The target is a RiboL-PSP-HEPN domain-containing protein from Pseudomonadota.

Target sequence: MISIDKFSTTLLEEAKRFLEKATETTDQTSATAYCHASLLLGFSSLEAHMNALADELGMREGLDTLEKSILQEKDFILRKGAFELKKELKMYRLEDRLLFLFARFSNGVEPTTHIWWGELKGGMDLRNRLVHPKDPLQLTPAETAKAMTAIIECLNALFMAIFKRPHPSYNRKLDSMLTF

Starting antibody Fv, with its heavy and light chains each numbered sequentially: VH: DVQLQESGPSLVKPSQTLSLTCSVTGDLDALAPMSWIRKFPGNRLEYMGYVREGGNSRYNPSLKSRISITRDTSKNQYYLDLNSVTTEDTATYYCANNDGEYWGQGTLVTVSA VL: DIVLTQSPATLSVTPGNSVSLSCRASQSVFHFFHWYQQKSHESPRLLIKYARKRASGIPSRFRGRGRGTRFRLSINSVETEDFGMYFCQQVIGYPETFGGGTKLEIK

Modelled complex:
């Protein structure tokens, strides 16, 4: 059984709830703030899920040092003719880690051929603009919803490919379990 | 006050490229994505795609590689290019902002030999 | 594509009476759903965004309701300027799509 905890799923449900609040509020400043929270929490959930999957998969036999480096986000060194993991971090791009997970641990899933992959890349760009702001971003609930849908589709595709079952929150799509 | 206005040819021959311009005037900051929508005879509306402020575009899959939506921020202008048109591309073409709060007046383009 | 089906196709009403227009989606669009009005020779005008929020400048006689696959636009006490076409739009699917329209005409 994968050890993905309820906290990673809670982040997803929180992201969905903030998106619902963005569409419910009449104040434009509040709506924008809820969209920011939704987008950031949605990608935080994706990354938390990916890290939990990587930890579980990294325990499997038959992984080389580079594969372990990607899964654990640790640097590597050549020592005595063999590659070894270091303690130091080696940060990988979210896109690259996702593609690696699909390439290595799915049975032929090609995420780049799916519409949700294009929406996910669009969402990553919006998220990066929030984190590295040069100009104000005018994020709308519809744009946020497309990104959140892509995150949900990506998580479900990973679960189906690796565990042969849907993600626990997939059936509800954008409907949050939270009511705050 | 924000105004959008489409401009371009009203008649295009089959197999040619349909090229339209959307000019933006007023005090709207053009950071929001700009969309193109068309209305066919018989009142059917079709979303064609958008371009966002970073230059990235998304297109209706039914238009595949025939469509290009671009922008020139220095001119506050947005562009639609639709290649290899047929009579089925006869429609009124609109530009609109992302939320649909502002629409151009629309321009009728007829594709006919 | 997400198909939006509007009904009725035509709705005749005497000014002063109230009407309700329906739009159904082939799959859930949650509340990512807009209503537009379009009068002859005019551009579409946004009435309701995100299922229930009136756009700026829209009179309170216009109300949107719904979530998921079933949506309604209500017009209380129809005025003569309200006659024209009404379109629904979903903004979550790829591509975004519109309904076929409902014509509101004088009885």
């Amino acid at each position: 059984m994968i050890s993905i905890d309820k906290f990673s799923t809670t982040l997803l449900e929180e992201a969905k709830r903030f998106l619902e609040k963005a569409t419910e509020t009449t104040d434009q400043t509040s709506a924008t703030a809820y969209c920011h929270a939704s987008l950031l929490l949605g990608f935080s959930s994706l990354e938390a899920h990916m890290n939990a999957l990587a930890d579980e998969l990294g325990m499997r036999e038959g992984l080389d040092t580079l594969e372990k480096s990607i899964l654990q986000e640790k640097d590597f060194i050549l020592r005595k003719g063999a590659f070894e993991l270091k303690k130091e971090l080696k940060m990988y791009r979210l896109e690259d880690r996702l593609l690696f997970l699909f390439a290595r641990f799915s049975n032929g899933v090609e995420p780049t051929t799916h519409i949700w992959w294009g929406e996910l890349k669009g969402g990553m760009d919006l998220r990066n603009r929030l984190v590295h702001p040069k100009d104000p971003l005018q994020l709308t609930p519809a744009e946020t919803a497309k990104a959140m849908t892509a995150i949900i589709e990506c998580l479900n595709a990973l679960f189906m490919a690796i565990f042969k079952r849907p993600h626990p929150s997939y059936n509800r799509k954008l409907d949050s379990m939270l009511t705050f | 006050d924000v105004q959008l206005q489409e401009s371009g040819p009203s008649l295009v021959k089959p197999s040619q490229t349909l090229s339209l311009t959307c000019s933006v005037t007023g005090d709207l900051d053009a950071l929001a994505p700009m969309s193109w929508i068309r209305k066919f005879p018989g009142n059917r509306l079709e979303y064609m795609g958008y371009v966002r402020e970073g230059g990235n575009s998304r297109y209706n899959p039914s238009l595949k590689s025939r469509i290009s939506i671009t922008r020139d921020t220095s001119k506050n202008q947005y562009y639609l290019d639709l290649n290899s048109v047929t009579t089925e591309d006869t429609a009124t073409y609109y530009c609109a902002n992302n939320d649909g709060e502002y629409w151009g007046q629309g321009t009728l383009v007829t594709v006919s030999a | 594509d997400i198909v939006l089906t509007q009904s009725p196709a035509t709705l005749s009403v005497t000014p002063g009476n109230s009407v309700s227009l329906s739009c159904r989606a082939s799959q859930s669009v949650f509340h990512f759903f807009h209503w537009y009005q379009q009068k002859s020779h005019e551009s579409p005008r946004l009435l309701i965004k995100y299922a229930r929020k009136r756009a700026s400048g829209i009179p309170s006689r216009f109300r949107g309701r719904g979530r998921g696959t079933r949506f309604r636009l209500s017009i209380n006490s129809v005025e003569t300027e309200d006659f024209g076409m009404y379109f629904c739009q979903q903004v979550i699917g790829y591509p975004e799509t519109f309904g076929g329209g409902t014509k509101l005409e004088i009885k």

All structures and outcomes here come from computational prediction, and none has been confirmed by experiment.

What does heavy P33V/light H31R do to the starting design? It makes a better predicted binder, and both swaps are kept. Light H31 hydrogen-bonds to target T23; arginine gives up that bond but still rests on T23 and reaches target E24 for a salt bridge. Heavy V33 only grazes target E143, which proline lay against. The new charge pair plausibly helps, though neither swap is tested alone.

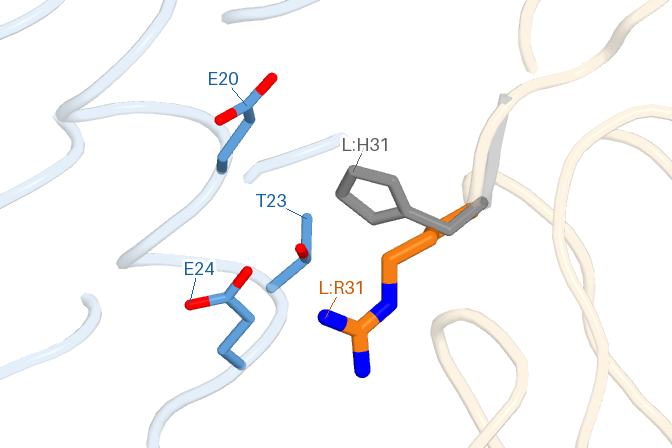
Light H31R beside target E20, T23 and E24, with the old side chain gray, the new one orange and target residues blue. These views use one predicted model apiece and draw its polar contacts as dashes; the discussion ignores those that don't recur across predictions.

How does heavy E53R/R58M fare in CDR-H2? Computed binding goes up, and the pair is carried forward. Heavy 58 trades its salt bridge to target E119 for packing against G118 and E119. Heavy 53 loses its bridge to target R129 and puts a like charge nearby, while heavy R52 loses its bridge to target E143. Light K53 gains contact with target T23, but these changes do not readily explain the improvement.

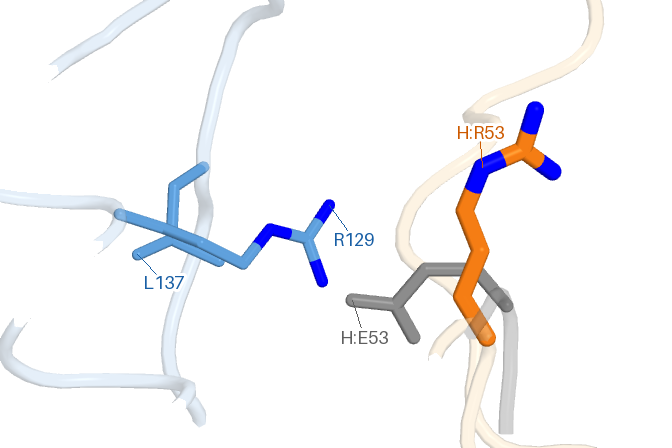
Heavy E53R with target R129 and L137.

Does heavy N56T make a difference? It comes out ahead in the prediction and joins the best design so far. Asparagine only brushes target G122, and threonine makes no lasting target contact. The benefit may be indirect, perhaps through the branched side chain's influence on the shape of CDR-H2.

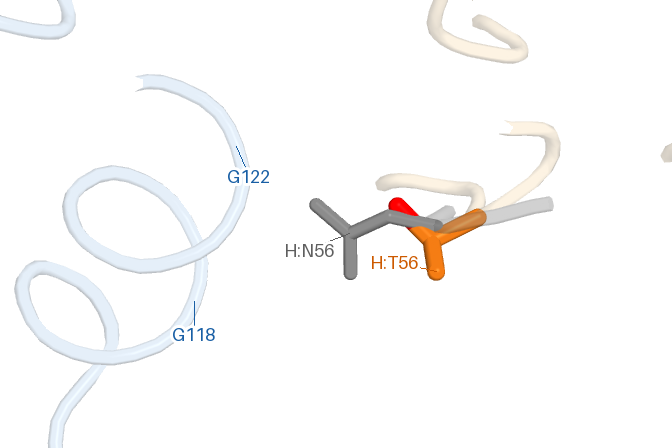
Heavy N56T with target G118 and G122.

What happens with heavy R53K/light F32I? The pair is predicted to diminish binding and is dropped. In the best design so far, heavy R53 now lies along target L126 and L137, hydrogen-bonds to the Q138 backbone and pairs with E143. Lysine loses all this and sits near the positive target R129. Light F32 covers target L19, T23, P141, A142, A145 and L174, whereas isoleucine reaches only the alanines. Either loss could be responsible.

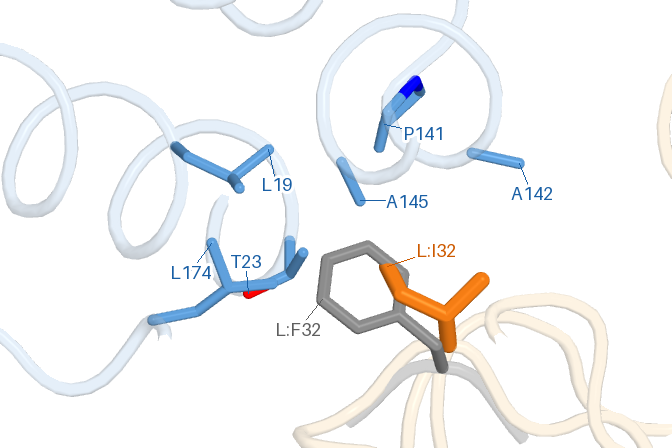
Light F32I with target L19, T23, P141, A142, A145 and L174.

Where does light F30N/R31K leave the design? Computed binding is about the same, so neither swap is adopted. Light F30 rests against the target loop at K173, L174 and D175, and asparagine offers a hydrogen bond to D175 instead. Light K31 keeps the salt bridge to target E24 without arginine's packing, and light R67 gains a bridge to target E20. Polar contacts may offset the lost surface.

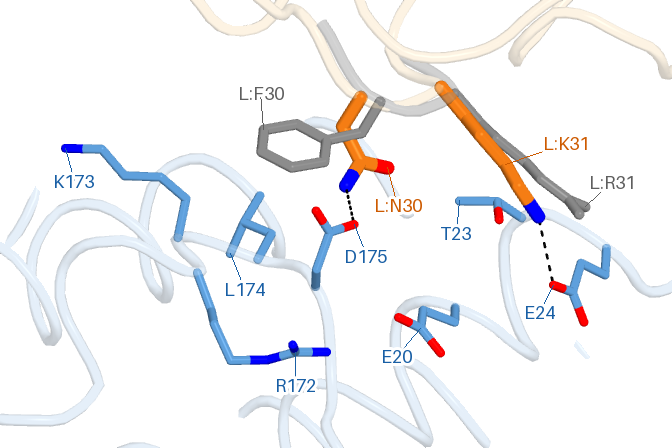
Light F30N/R31K with target E20, T23, E24 and R172 to D175.

What comes of light V91I in CDR-L3? This trial is roughly level in the prediction, and valine stays. Valine skims target A142 and K146, while the larger isoleucine settles against A142. However, light F32 loses contact with that same alanine and heavy N98 lets go of target E143, so the extra bulk seems to redistribute contact.

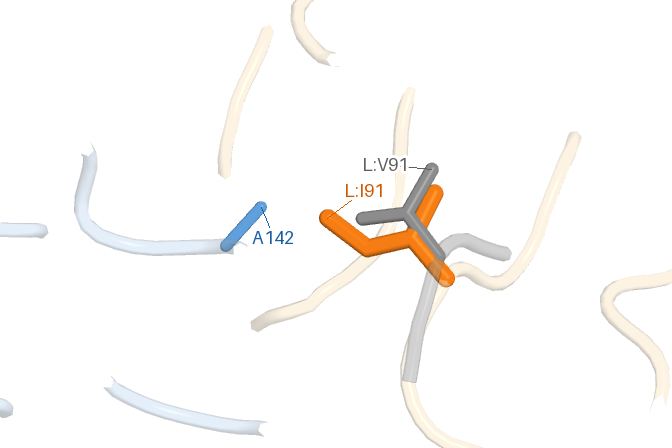
Light V91I with target A142.

How does the design respond to heavy V33A/light Y94H? Predicted binding hardly moves, and the swaps are set aside. Heavy 33 has only glancing contact with target E143 as either valine or alanine. At light 94, histidine leans on target I115 as tyrosine does, suggesting that either ring can serve.

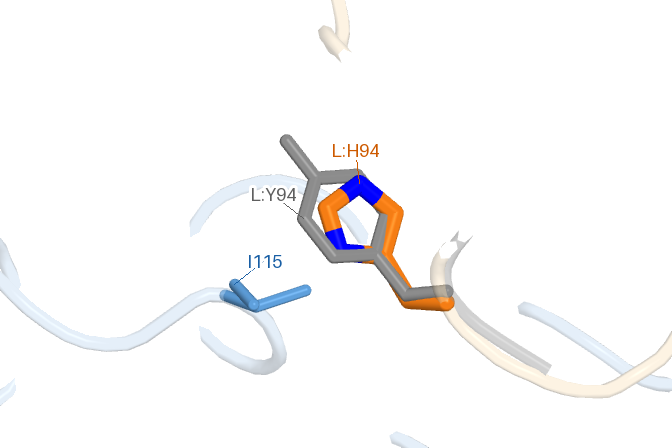
Light Y94H with target I115.

What is the effect of heavy G54N/light F30R? The result is an about equal predicted binder, and it is not kept. Heavy N54 meets target D125, which glycine scarcely reaches. Light R30 retains phenylalanine's contact with target L174 and exchanges the rest for a salt bridge to D175 and a hydrogen bond to the R172 backbone. Light F32 slips off target L174, which may cancel any gain.

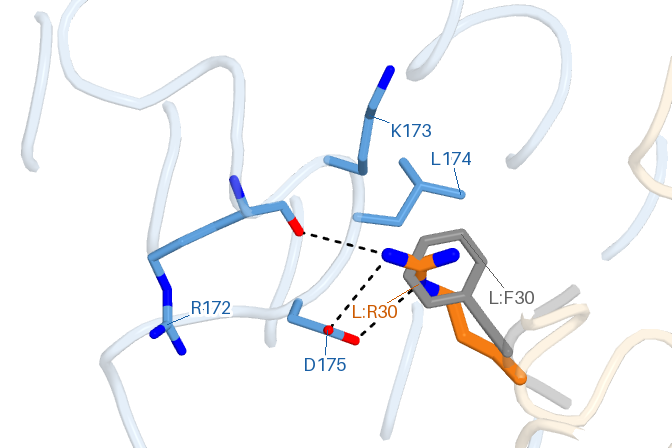
Light F30R with target R172, K173, L174 and D175.

How does heavy V33L/R53N compare with the best design so far? It comes out behind in the prediction and is discarded. Leucine makes fuller contact with target E143 than valine does. The short, neutral asparagine sits against target R129, giving up arginine's hold on L126, L137, Q138 and E143. Heavy N98 also loses its hydrogen bonds to target T140 and E143. Removing arginine is a plausible cause, but leucine could also be displacing heavy N98.

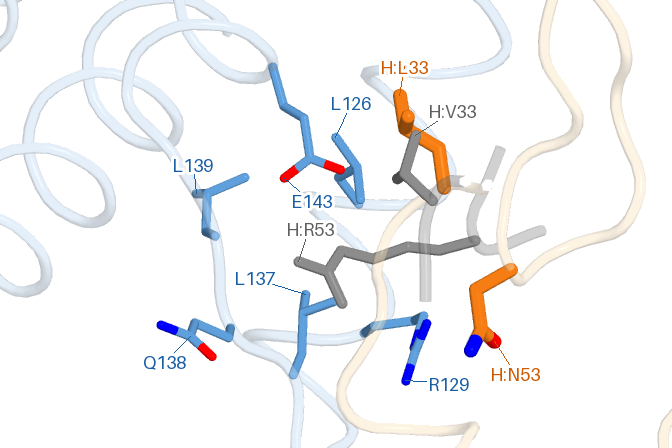
Heavy V33L/R53N with target L126, R129, L137, Q138, L139 and E143.

What follows from light Y50N/I92V? Computed binding goes down sharply, and both swaps are rejected. Light Y50 lies across target T23, P141 and A142 and hydrogen-bonds to the A142 backbone; asparagine merely grazes P141. Valine at light 92 loosens isoleucine's contact with target A145 and L174. Hydrogen bonds from heavy N98 to target E143 and light K53 to the target A22 backbone vanish too. Shrinking both side chains probably leaves this largely nonpolar surface poorly covered, though their shares cannot be separated.

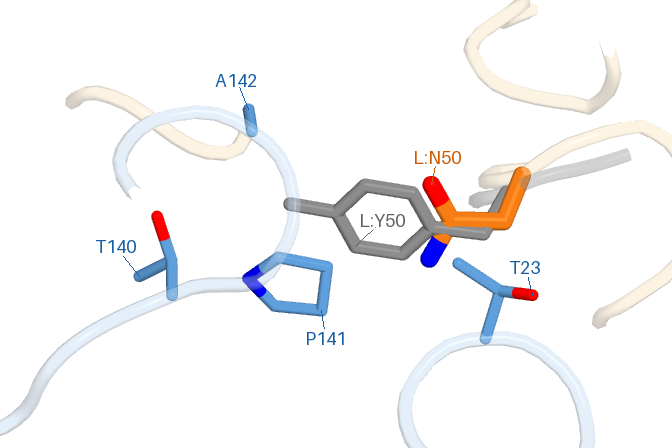
Light Y50N with target T23, T140, P141 and A142.

What does light F30L/F32Y do in CDR-L1? It gives a poorer predicted binder, so both phenylalanines stay. Leucine keeps target L174 but loses K173 and D175. Tyrosine retains much of the contact made by light F32, yet loses target P141 and A142. Its hydroxyl may fit badly in these nonpolar surroundings, although the leucine could also account for the decline.

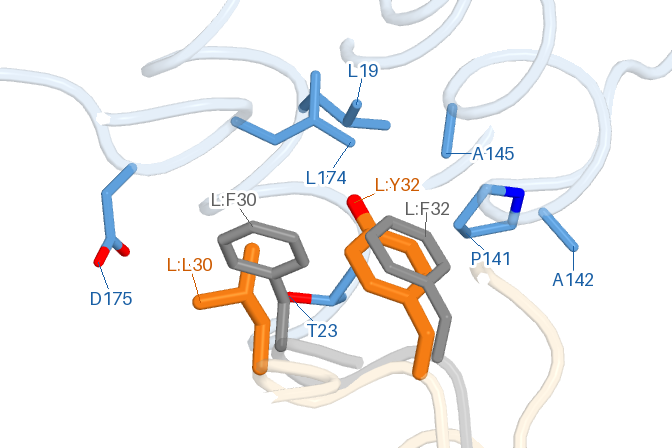
Light F30L/F32Y with target L19, T23, P141, A142, A145, L174 and D175.

And how does light F30Y/Y50D perform? It is predicted to diminish binding and goes no further. Light Y30 leaves target K173 but stays against L174 and D175, adding a hydrogen bond to the L174 backbone. Light D50 keeps only target P141 among tyrosine's partners. Farther away, heavy R53 loses its bonds to target Q138 and E143, and heavy N98 its bond to target T140. A small, charged residue probably suits the light Y50 site poorly, though the trial does not isolate it.

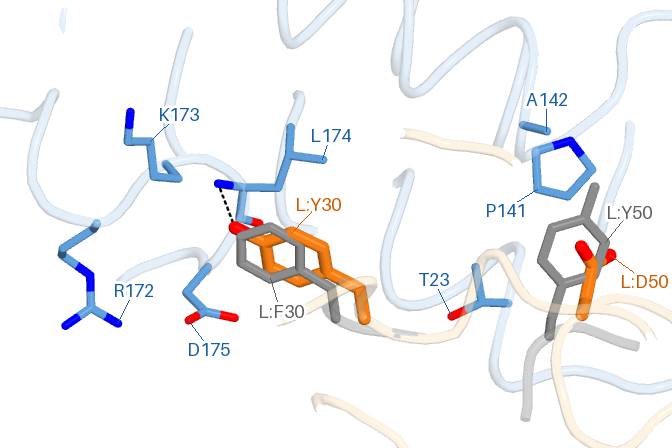
Light F30Y/Y50D with target T23, P141, A142 and R172 to D175.

Does heavy N98F in CDR-H3 shift the prediction? Computed binding holds about steady, and asparagine is retained. Its hydrogen bonds to target T140 and E143 give way to a ring lying against A142, E143 and K146. Light G93 and Y94 pick up contacts with target K146, and light Y94 gains target E119 as heavy M58 loses it. The new contacts appear to compensate for the old.

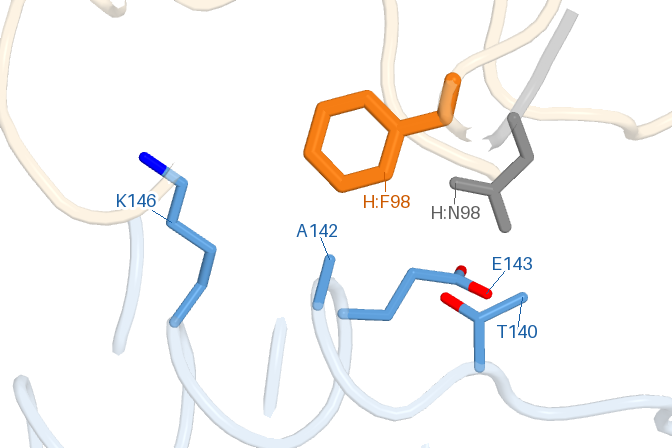
Heavy N98F with target T140, A142, E143 and K146.

What about light F32L on its own? It is about even in the prediction and is not taken up. Of the broad patch under phenylalanine, leucine keeps only target A145, and heavy N98 loses target E143. The contacts do not explain why this costs so little. The result cautions against blaming light 32 alone for the earlier paired declines.

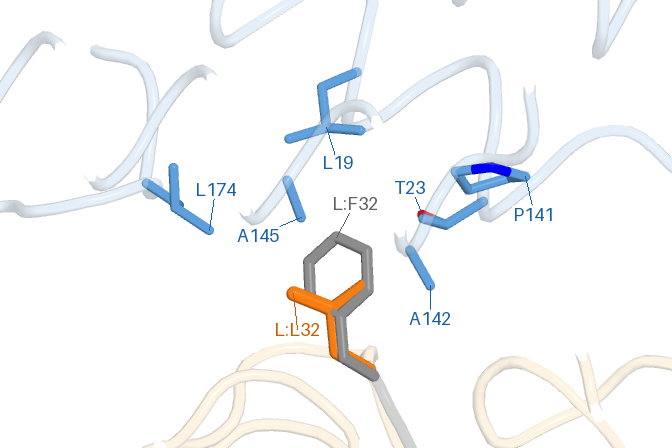
Light F32L with target L19, T23, P141, A142, A145 and L174.

The best design overall carries heavy P33V/E53R/N56T/R58M and light H31R. It is a far better predicted binder than the start, with a confidently modelled interface.

Its sequence is: VH: DVQLQESGPSLVKPSQTLSLTCSVTGDLDALAVMSWIRKFPGNRLEYMGYVRRGGTSMYNPSLKSRISITRDTSKNQYYLDLNSVTTEDTATYYCANNDGEYWGQGTLVTVSA VL: DIVLTQSPATLSVTPGNSVSLSCRASQSVFRFFHWYQQKSHESPRLLIKYARKRASGIPSRFRGRGRGTRFRLSINSVETEDFGMYFCQQVIGYPETFGGGTKLEIK

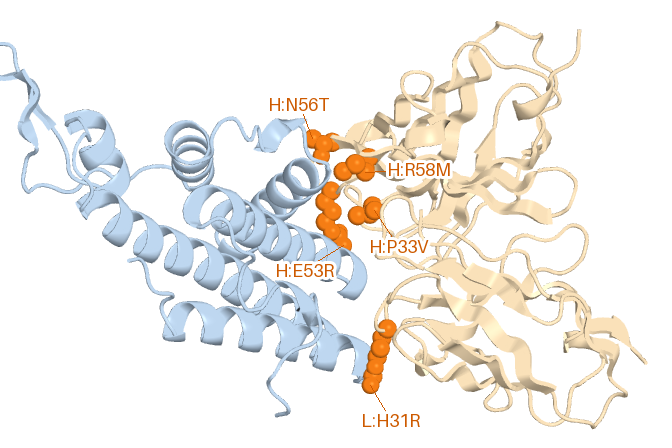
The whole final complex, with the target pale blue, the binder pale orange and side chains that differ from the start as orange spheres.

What does this target want from a binder? The predictions favor substantial nonpolar side chains over target T23, P141, A142, A145 and L174: an aromatic at light 50, isoleucine at light 92, and phenylalanine or leucine at light 32. Around that patch, the favored design pairs opposite charges, with light R31 at target E24, light R67 at target D175, light E96 at target K146 and heavy R52 at target E119. Of these, only light 31 is varied.

On the heavy chain, the predictions favor threonine at 56, and arginine at 53 together with methionine at 58. That arginine is long enough to lie along target L126 and L137 while bonding to Q138 and E143. Heavy 98 accepts either hydrogen-bonding asparagine or aromatic phenylalanine. In the combinations tried, light 30 tolerates polar partners for target D175, and light 94 tolerates histidine.

The changes to avoid are small polar residues at light 50, especially alongside a shortened light 92, lysine or asparagine at heavy 53, and light F30L/F32Y. Each warning rests on paired swaps, so it applies most firmly to the combinations modelled.